# Antibody Fv variants against a bacterial GIY-YIG domain-containing protein

Target sequence: MTFAHAFLMRQGYVYILTSKRNGTLYTGVTSDLSHRLYEHQNNRTPGFTTRYGVKTLVWFETYDLVTDAIAREKTIKNWPRAWKIKLIEDLNPAWDDIAHFLL

Starting Fv, with heavy (HC) and light (LC) chains each numbered sequentially: VH: QVQLVQSGAEVKKPGASVKVSCKASGYTFTRYYINWMRQAPGQGLEWMGWIDAGNGKATYADKFQGRVTFTLDTSISTAYMELSRLRSDDTAVYYCARSPRSIYLLQYWGQGTLVTVSS VL: DVVMTQSPLSLPVTLGQPASISCRSSQSLVDESGKNLLHWYLQKPGQSPQLLIYLASWLNSGVPDRFSGSGSGTDFTLKISRVEAEDVGVYYCMQNLQKPYTFGQGTKLEIK

Predicted complex (target, then binder):
């Protein structure tokens, strides 16, 4: 098994951050959601989420393979806002911070 | 509101098969798993397996492998559980429950379907 | 398979008094991220199981705060600070770390 193949066999996470209930949304993908969320919450990732205070985890899905998560994220990020909101509310109607799912 | 509505009670003879339906509403059916559990009278709960409503891939608990089949009709947001070669000890209430891909939590359950197997 | 063992199996309680239910697993229920994949359900007479507590200690939406969960690894406890009549039923612990998912035998709580 090559080094590149072993990396692609890692778990992946597709996630949505928000600024508030029905606020600004950010869709992302990572192999380590706990670490990525820490980076967002501490303003260590320059760009959109830092600029607009988009830090609250309201939705995620886990995939056995990071390549599947990447494909899913590409699909979701191009969705209309209303579809992203339905995705959040089907799981998390209260828009609660679900970061504790990662502890 | 998330709701799972199951088919009605069934009475079967040993050796027959039974197919229980679970109709989902109030959410996007293809984004979640449907799990199946059973509970024999006066007994505890037993997980039978699950099906990914998005791709139709099923996982069965070893105890039921070869006798149970999970299927879907995504056009009507419905999952099915078929148990074959029924025995008297298959008499139980059968439940479906939704779980997400996050922590796979069984939060929303159907009302249950009593299947009675008697000669 | 992960064996889940509850005690007591029968729990008669006086209204307004505390109750405590123990759940022990045959293996650690801690996943790679440090979460305890242990959940508590209540099955009221004639009803489907309903989720009370998830990840050992988090209350499900709408569950009164007189319920609490604690524990880690192989030993878990559900507590009710003041038992009410609506708390009657069978309590189950459940693990979803390892397939097949398994439940405890149940603890029947009843008012004496």
């Amino acid at each position: 098994m090559t080094f590149a193949h072993a990396f692609l066999m890692r778990q992946g996470y597709v996630y949505i951050l928000t600024s508030k209930r029905n606020g600004t949304l950010y869709t992302g993908v990572t192999s380590d959601l706990s670490h990525r969320l820490y980076e967002h919450q501490n303003n260590r990732t320059p760009g959109f989420t830092t600029r607009y205070g988009v830090k609250t985890l309201v939705w995620f899905e886990t995939y056995d393979l990071v390549t599947d998560a990447i494909a899913r994220e590409k699909t979701i990020k191009n969705w209309p806002r209303a579809w992203k909101i339905k995705l959040i509310e089907d799981l998390n109607p209260a828009w609660d911070d679900i970061a504790h799912f990662l502890l | 509101q998330v709701q799972l509505v199951q088919s009605g009670a069934e009475v079967k003879k040993p050796g027959a098969s039974v197919k229980v339906s679970c109709k989902a509403s109030g959410y996007t059916f293809t984004r979640y798993y449907i799990n199946w559990m059973r509970q024999a009278p006066g007994q505890g709960l037993e997980w039978m397996g699950w099906i990914d409503a998005g791709n139709g891939k099923a996982t069965y608990a070893d105890k039921f492998q070869g006798r149970v089949t999970f299927t879907l009709d995504t056009s009507i947001s419905t999952a099915y559980m078929e148990l074959s070669r029924l025995r008297s000890d298959d008499t139980a209430v059968y439940y479906c429950a939704r779980s997400p891909r996050s922590i796979y939590l069984l939060q929303y359950w159907g009302q249950g379907t009593l299947v009675t197997v008697s000669s | 398979d992960v064996v889940m063992t509850q005690s007591p199996l029968s729990l008669p309680v006086t209204l307004g008094q505390p109750a405590s239910i123990s759940c022990r697993s045959s293996q650690s229920l801690v996943d790679e991220s440090g979460k305890n994949l242990l959940h508590w359900y209540l099955q009221k007479p004639g009803q489907s199981p309903q989720l009370l507590i998830y990840l050992a200690s988090w209350l499900n939406s709408g569950v009164p705060d007189r319920f609490s969960g604690s524990g880690s690894g192989t030993d878990f406890t559900l507590k009710i600070s003041r038992v009410e009549a609506e708390d009657v039923g069978v309590y189950y612990c459940m693990q979803n770390l390892q397939k097949p998912y398994t439940f405890g035998q149940g603890t029947k709580l009843e008012i004496k």

All structures and effects on binding are computed, and none has been tested experimentally.

## Round 1: HC Tyr27→Lys

HC Tyr27, in CDR-H1, rests against target Asp90. The change to lysine seems to hurt predicted binding, so the starting Fv remains the working design. The variant has no reliable pose, but the result suggests that a positive charge near this aspartate cannot replace the ring's packing.

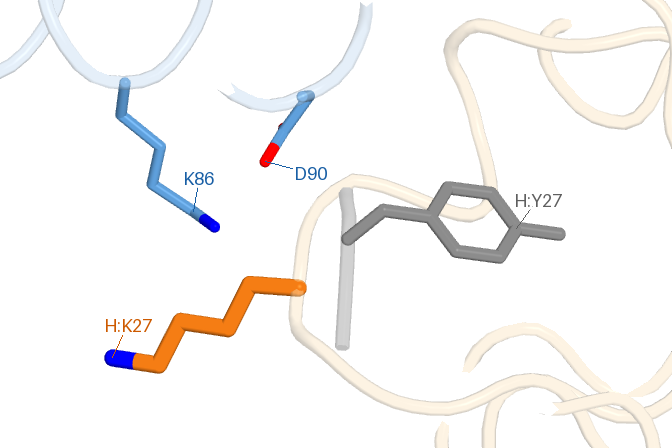
HC Tyr27→Lys laid onto the earlier pose, with the old side chain gray, the new one orange, and target Lys86 and Asp90 blue. These views use one predicted model apiece and draw its polar contacts as dashes; only those that persist from model to model count as bonds in the text.

## Round 2: LC Gly34→Asp/Tyr54→Arg

LC Gly34, in CDR-L1, grazes target Leu103, while framework residue LC Tyr54 hydrogen-bonds to target His100 and lies against His100 and Phe101. As modeled, the pair is a large loss for binding and is dropped. No dependable pose emerges. Charge may suit this largely nonpolar patch poorly, though either mutation could be responsible.

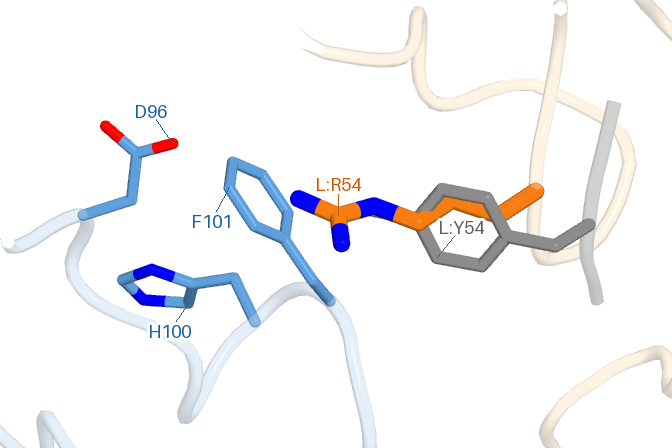
LC Tyr54→Arg with target Asp96, His100 and Phe101.

## Round 3: LC Trp58→Thr

LC Trp58, in CDR-L2, leans on target His100. Set against the working design, the threonine variant is far inferior in predicted binding. Its placement is uncertain, but threonine is probably too small to cover the histidine as the indole does.

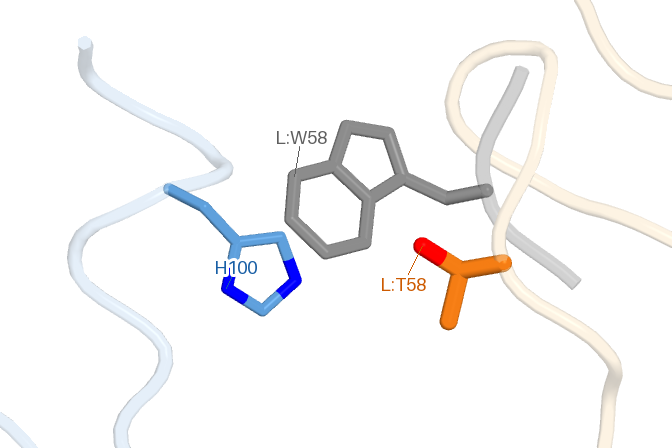
LC Trp58→Thr with target His100.

## Round 4: HC Arg31→Asp

HC Arg31, in CDR-H1, touches target Leu87 and Arg72, bringing positive charges together. The change to aspartate is predicted to help and enters the working design. HC Asp31 forms a salt bridge with target Arg72. Turning repulsion into attraction likely outweighs the cost of sitting near the target's acidic Glu61 and Asp90.

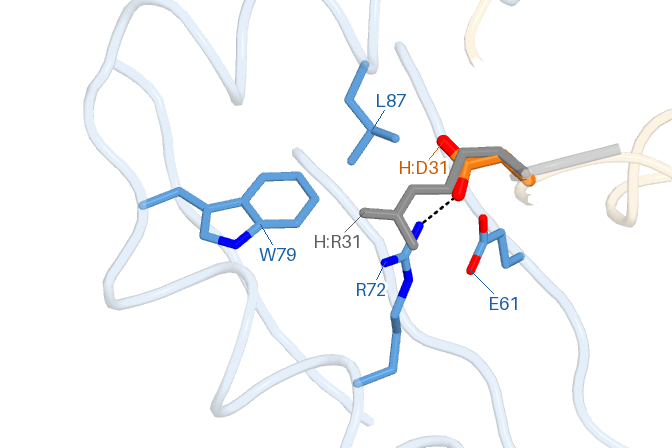
HC Arg31→Asp with target Glu61, Arg72, Trp79 and Leu87.

## Round 5: HC Thr28→Ile

HC Thr28, in CDR-H1, hydrogen-bonds to target Asp90 through both backbone and side chain. Isoleucine is a loss for computed binding and is not kept.

It retains the backbone bond and meets target Lys86, but has no hydroxyl to offer Asp90. Among other shifts, HC Tyr32 loses a hydrogen bond to that aspartate's backbone. The added packing apparently fails to repay the polar contacts.

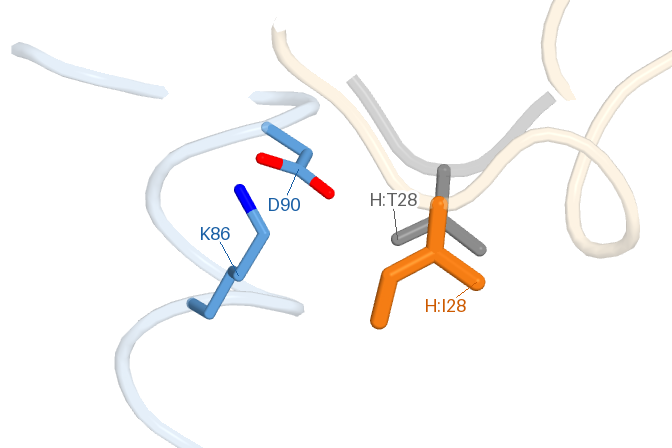
HC Thr28→Ile with target Lys86 and Asp90.

## Round 6: LC Ser33→Phe

LC Ser33, in CDR-L1, hydrogen-bonds to the backbone of target Leu102. The phenylalanine variant shows superior predicted binding and becomes the working design.

The ring settles against target Tyr13, Ser34 and Leu102, while LC Lys35 gains hydrogen bonds to the target backbone at His100 and Leu103. The longer reach at this position may account for the gain.

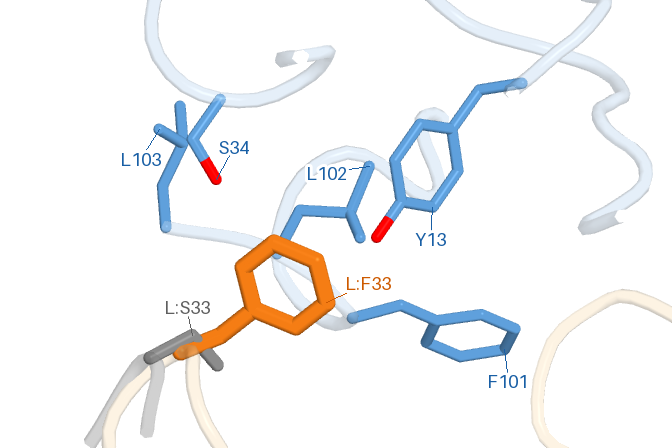
LC Ser33→Phe with target Tyr13, Ser34, Phe101, Leu102 and Leu103.

## Round 7: HC Tyr32→Leu

HC Tyr32, in CDR-H1, lies against target Asp90 and hydrogen-bonds to the backbone of target Leu91. The change to leucine seems to hurt modeled binding badly and is discarded. The complex cannot be placed with confidence. Leucine lacks both the flat ring and the hydroxyl, and either may matter.

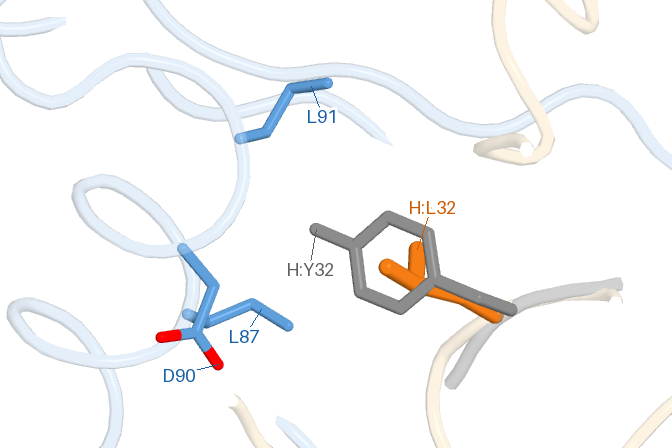
HC Tyr32→Leu with target Leu87, Asp90 and Leu91.

## Round 8: HC Tyr104→Phe

HC Tyr104, in CDR-H3, only brushes target Thr62. By the prediction, phenylalanine is a loss for binding, so tyrosine stays.

The new ring makes no consistent target contact. HC Leu105 reaches target Phe101, while LC Phe33 slips off target Tyr13 and LC Lys35 off target Leu102. These shifts do not clearly explain the result.

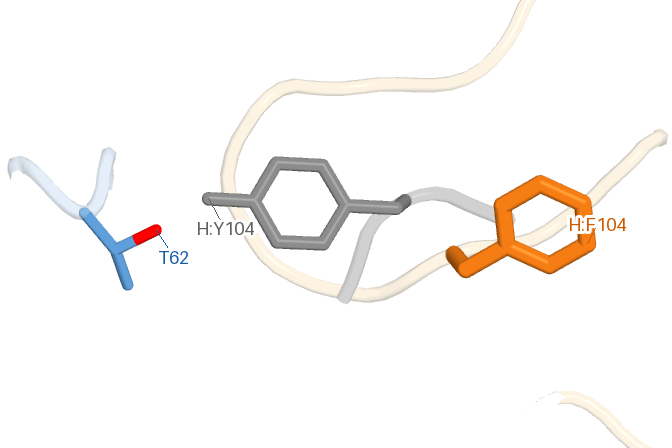
HC Tyr104→Phe with target Thr62.

## Round 9: HC Asp31→Asn/Tyr104→Arg

HC Asp31 pairs with target Arg72, and HC Tyr104 skims target Thr62. Compared with the working design, the double variant is far inferior in predicted binding and is set aside. It yields no trustworthy pose, and this round cannot separate losing the salt bridge from adding a charge to CDR-H3.

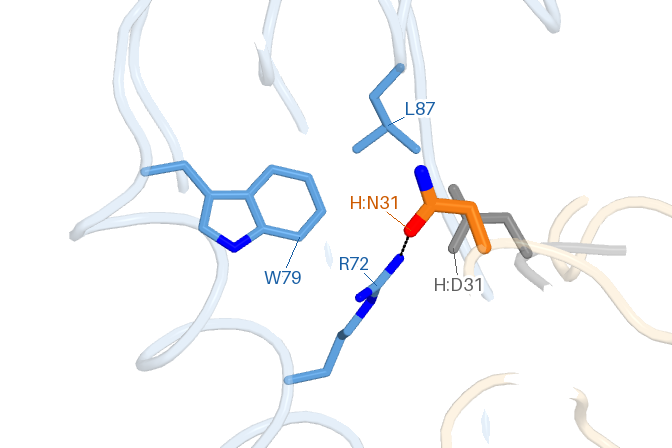
HC Asp31→Asn with target Arg72, Trp79 and Leu87.

## Round 10: LC Leu55→Pro

LC Leu55, in CDR-L2, sits against target Phe101. The change to proline is predicted to hurt greatly, and leucine is retained.

Proline still touches that ring, but hydrogen bonds disappear between the HC Arg101 backbone and target Thr62, and between LC Tyr54 and target His100. Its constrained backbone may distort the loop and shift how the Fv sits.

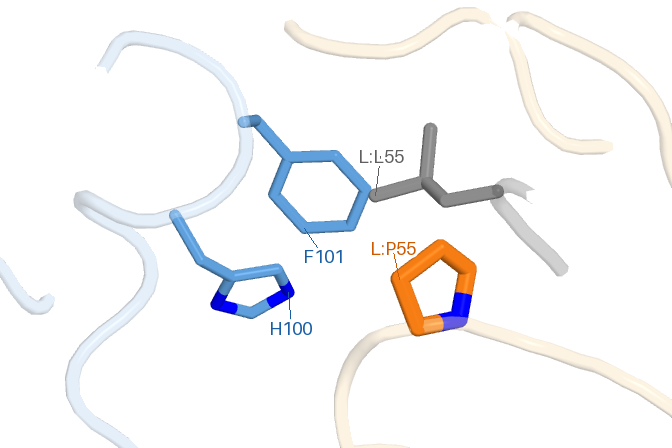
LC Leu55→Pro with target His100 and Phe101, the old binder laid onto the new pose.

## Round 11: LC Lys35→Met

LC Lys35, in CDR-L1, runs along target Phe101, Leu102 and Leu103 and hydrogen-bonds to the target backbone at His100 and Leu103. In the model, methionine is a large loss for binding and is rejected. No reliable pose is available. Methionine offers similar length without the charged amine, which suggests that the amine matters.

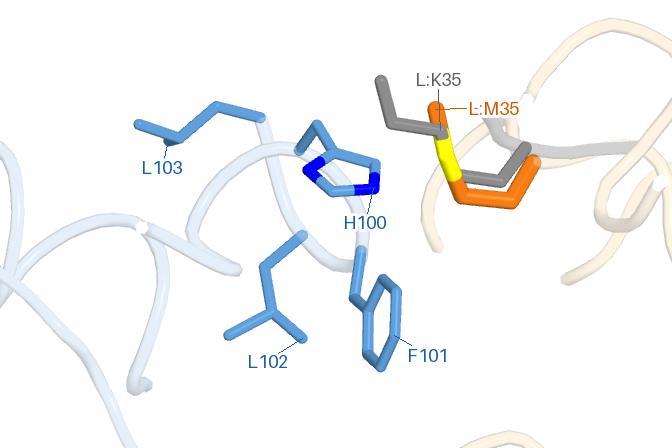
LC Lys35→Met laid onto the earlier pose, with target His100, Phe101, Leu102 and Leu103.

## Round 12: LC Leu55→Ser

Serine replaces LC Leu55, the CDR-L2 neighbor of target Phe101. Next to the working design, this variant has far inferior computed binding. Serine holds no lasting contact with the target, probably because it is too short and polar to cover the ring.

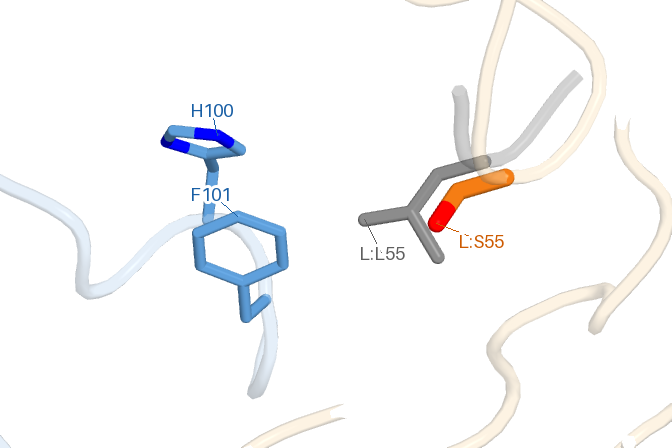
LC Leu55→Ser with target His100 and Phe101.

## Round 13: LC Phe33→Lys

LC Phe33 contacts target Tyr13, Ser34 and Leu102. The change to lysine seems to do essentially nothing to predicted binding, and phenylalanine stays.

Lysine only grazes target Tyr13, Asp32, Leu102 and Leu103. LC Tyr54 gains packing against target His100, while LC Lys35 loses hydrogen bonds to the target backbone. The contacts do not readily explain the tie, but an aromatic ring appears optional here.

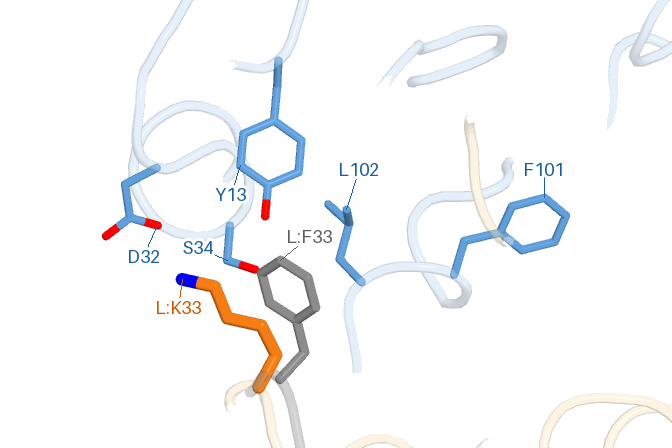
LC Phe33→Lys with target Tyr13, Asp32, Ser34, Phe101 and Leu102.

## Round 14: HC Tyr32→Thr/LC Glu32→Phe

HC Tyr32 engages target Asp90 and Leu91, while LC Glu32, in CDR-L1, lightly touches target Gln11 and Tyr13. The pair amounts to a large predicted loss for binding and is dropped. The pose is unresolved. Given round 7, removing the tyrosine is a plausible cause, although the LC mutation may contribute.

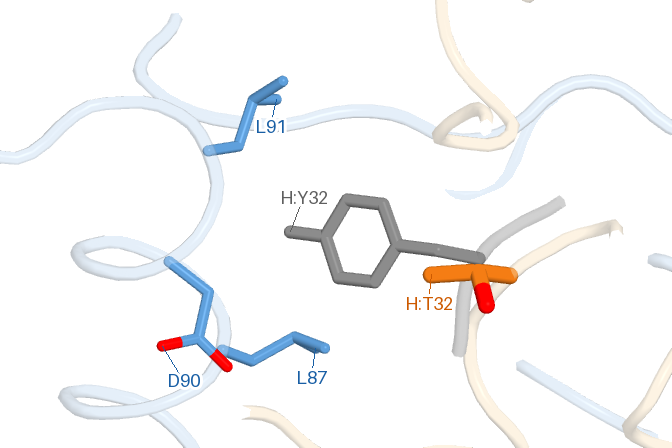
HC Tyr32→Thr with target Leu87, Asp90 and Leu91.

## Round 15: HC Asp31→Asn/Ile103→His

HC Asp31 bridges to target Arg72 but lies near target Glu61 and Asp90. HC Ile103, in CDR-H3, touches target Phe101. Set against the working design, the double variant is superior in predicted binding, and both mutations carry forward.

HC Asn31 hydrogen-bonds to target Arg72, plausibly keeping that partner without repelling the nearby acids. HC His103 stays on target Phe101, joined by HC Leu105, and LC Leu55 reaches target His100. LC Phe33 loses target Tyr13, and LC Lys35 loses target Leu102. Neither mutation can be credited alone, though the result points toward HC Tyr104→Arg as the problem in round 9.

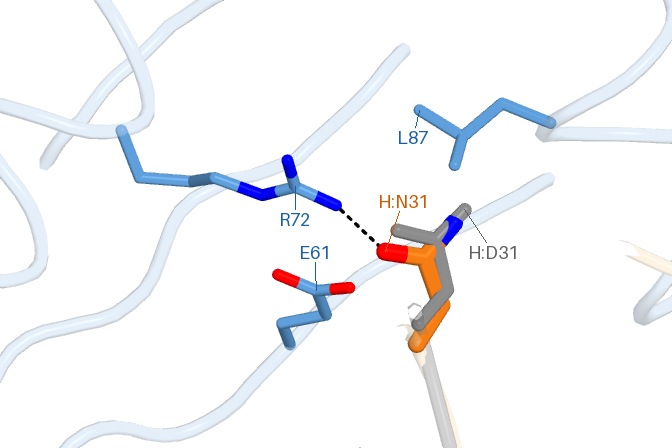
HC Asp31→Asn with target Glu61, Arg72 and Leu87.

## Round 16: HC Asn31→Val/LC Trp58→Leu

HC Asn31 hydrogen-bonds to target Arg72, and LC Trp58 covers target His100. The combined change seems to hurt modeled binding and is not adopted.

Valine trades the hydrogen bond for contact with target Leu87, while leucine still meets target His100. The missing polar contact, the smaller side chain on the histidine, or both could explain the decline.

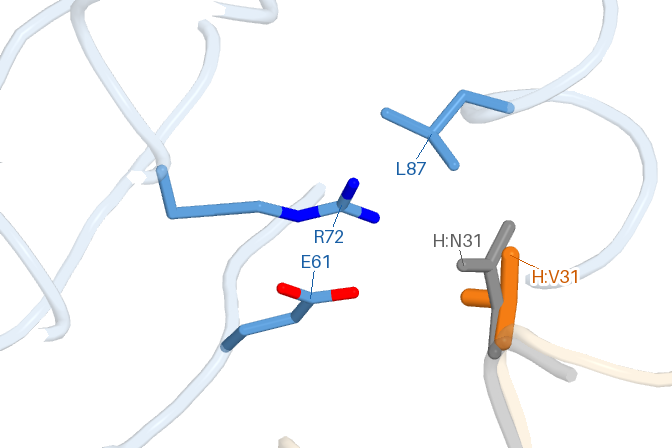
HC Asn31→Val with target Glu61, Arg72 and Leu87.

## Final design: HC Arg31→Asn/HC Ile103→His/LC Ser33→Phe

The round 15 design is the best overall, with a confidently modeled interface and far better predicted binding than the start.

Final sequence: VH: QVQLVQSGAEVKKPGASVKVSCKASGYTFTNYYINWMRQAPGQGLEWMGWIDAGNGKATYADKFQGRVTFTLDTSISTAYMELSRLRSDDTAVYYCARSPRSHYLLQYWGQGTLVTVSS VL: DVVMTQSPLSLPVTLGQPASISCRSSQSLVDEFGKNLLHWYLQKPGQSPQLLIYLASWLNSGVPDRFSGSGSGTDFTLKISRVEAEDVGVYYCMQNLQKPYTFGQGTKLEIK

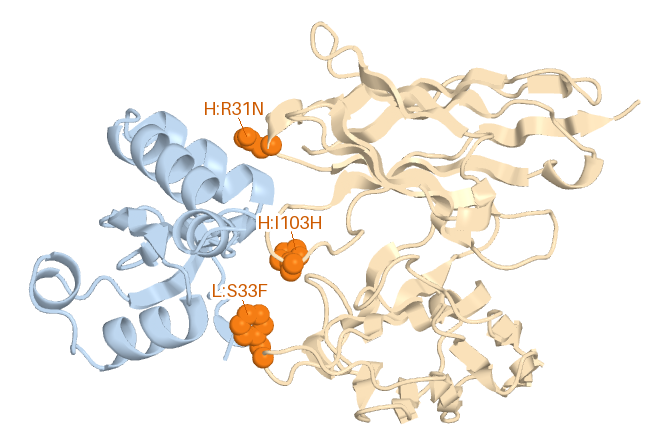
The final complex, with the target pale blue, the binder pale orange and side chains that differ from the start as orange spheres.

## What this target wants from a binder

At the target's C-terminal stretch, His100 to Leu103, the predictions favor bulky side chains backed by hydrogen bonds: tyrosine at LC 54, leucine at LC 55, tryptophan at LC 58 and lysine at LC 35. HC His103 and HC Leu105 add cover on target Phe101. At LC 33, phenylalanine outperforms serine, and lysine does about as well as phenylalanine.

Around target Asp90 and Leu91, they favor tyrosines at HC 27 and HC 32 and a hydroxyl at HC 28. HC 31 appears best suited to a polar partner for target Arg72, either aspartate or, alongside HC His103, asparagine. HC Arg98 and HC Pro100 also meet the Asp90 and Leu91 patch, and HC Arg101 and HC Ser102 line the target strand from Phe60 to Thr62, but these positions are not varied here.

The predictions disfavor positive charge at HC 27 or HC 31, shrinking the contacting aromatics of CDR-H1 and CDR-L2, proline or serine at LC 55, and nonpolar replacements for HC Thr28 or LC Lys35. They also favor keeping HC Tyr104, despite its slight contact with the target.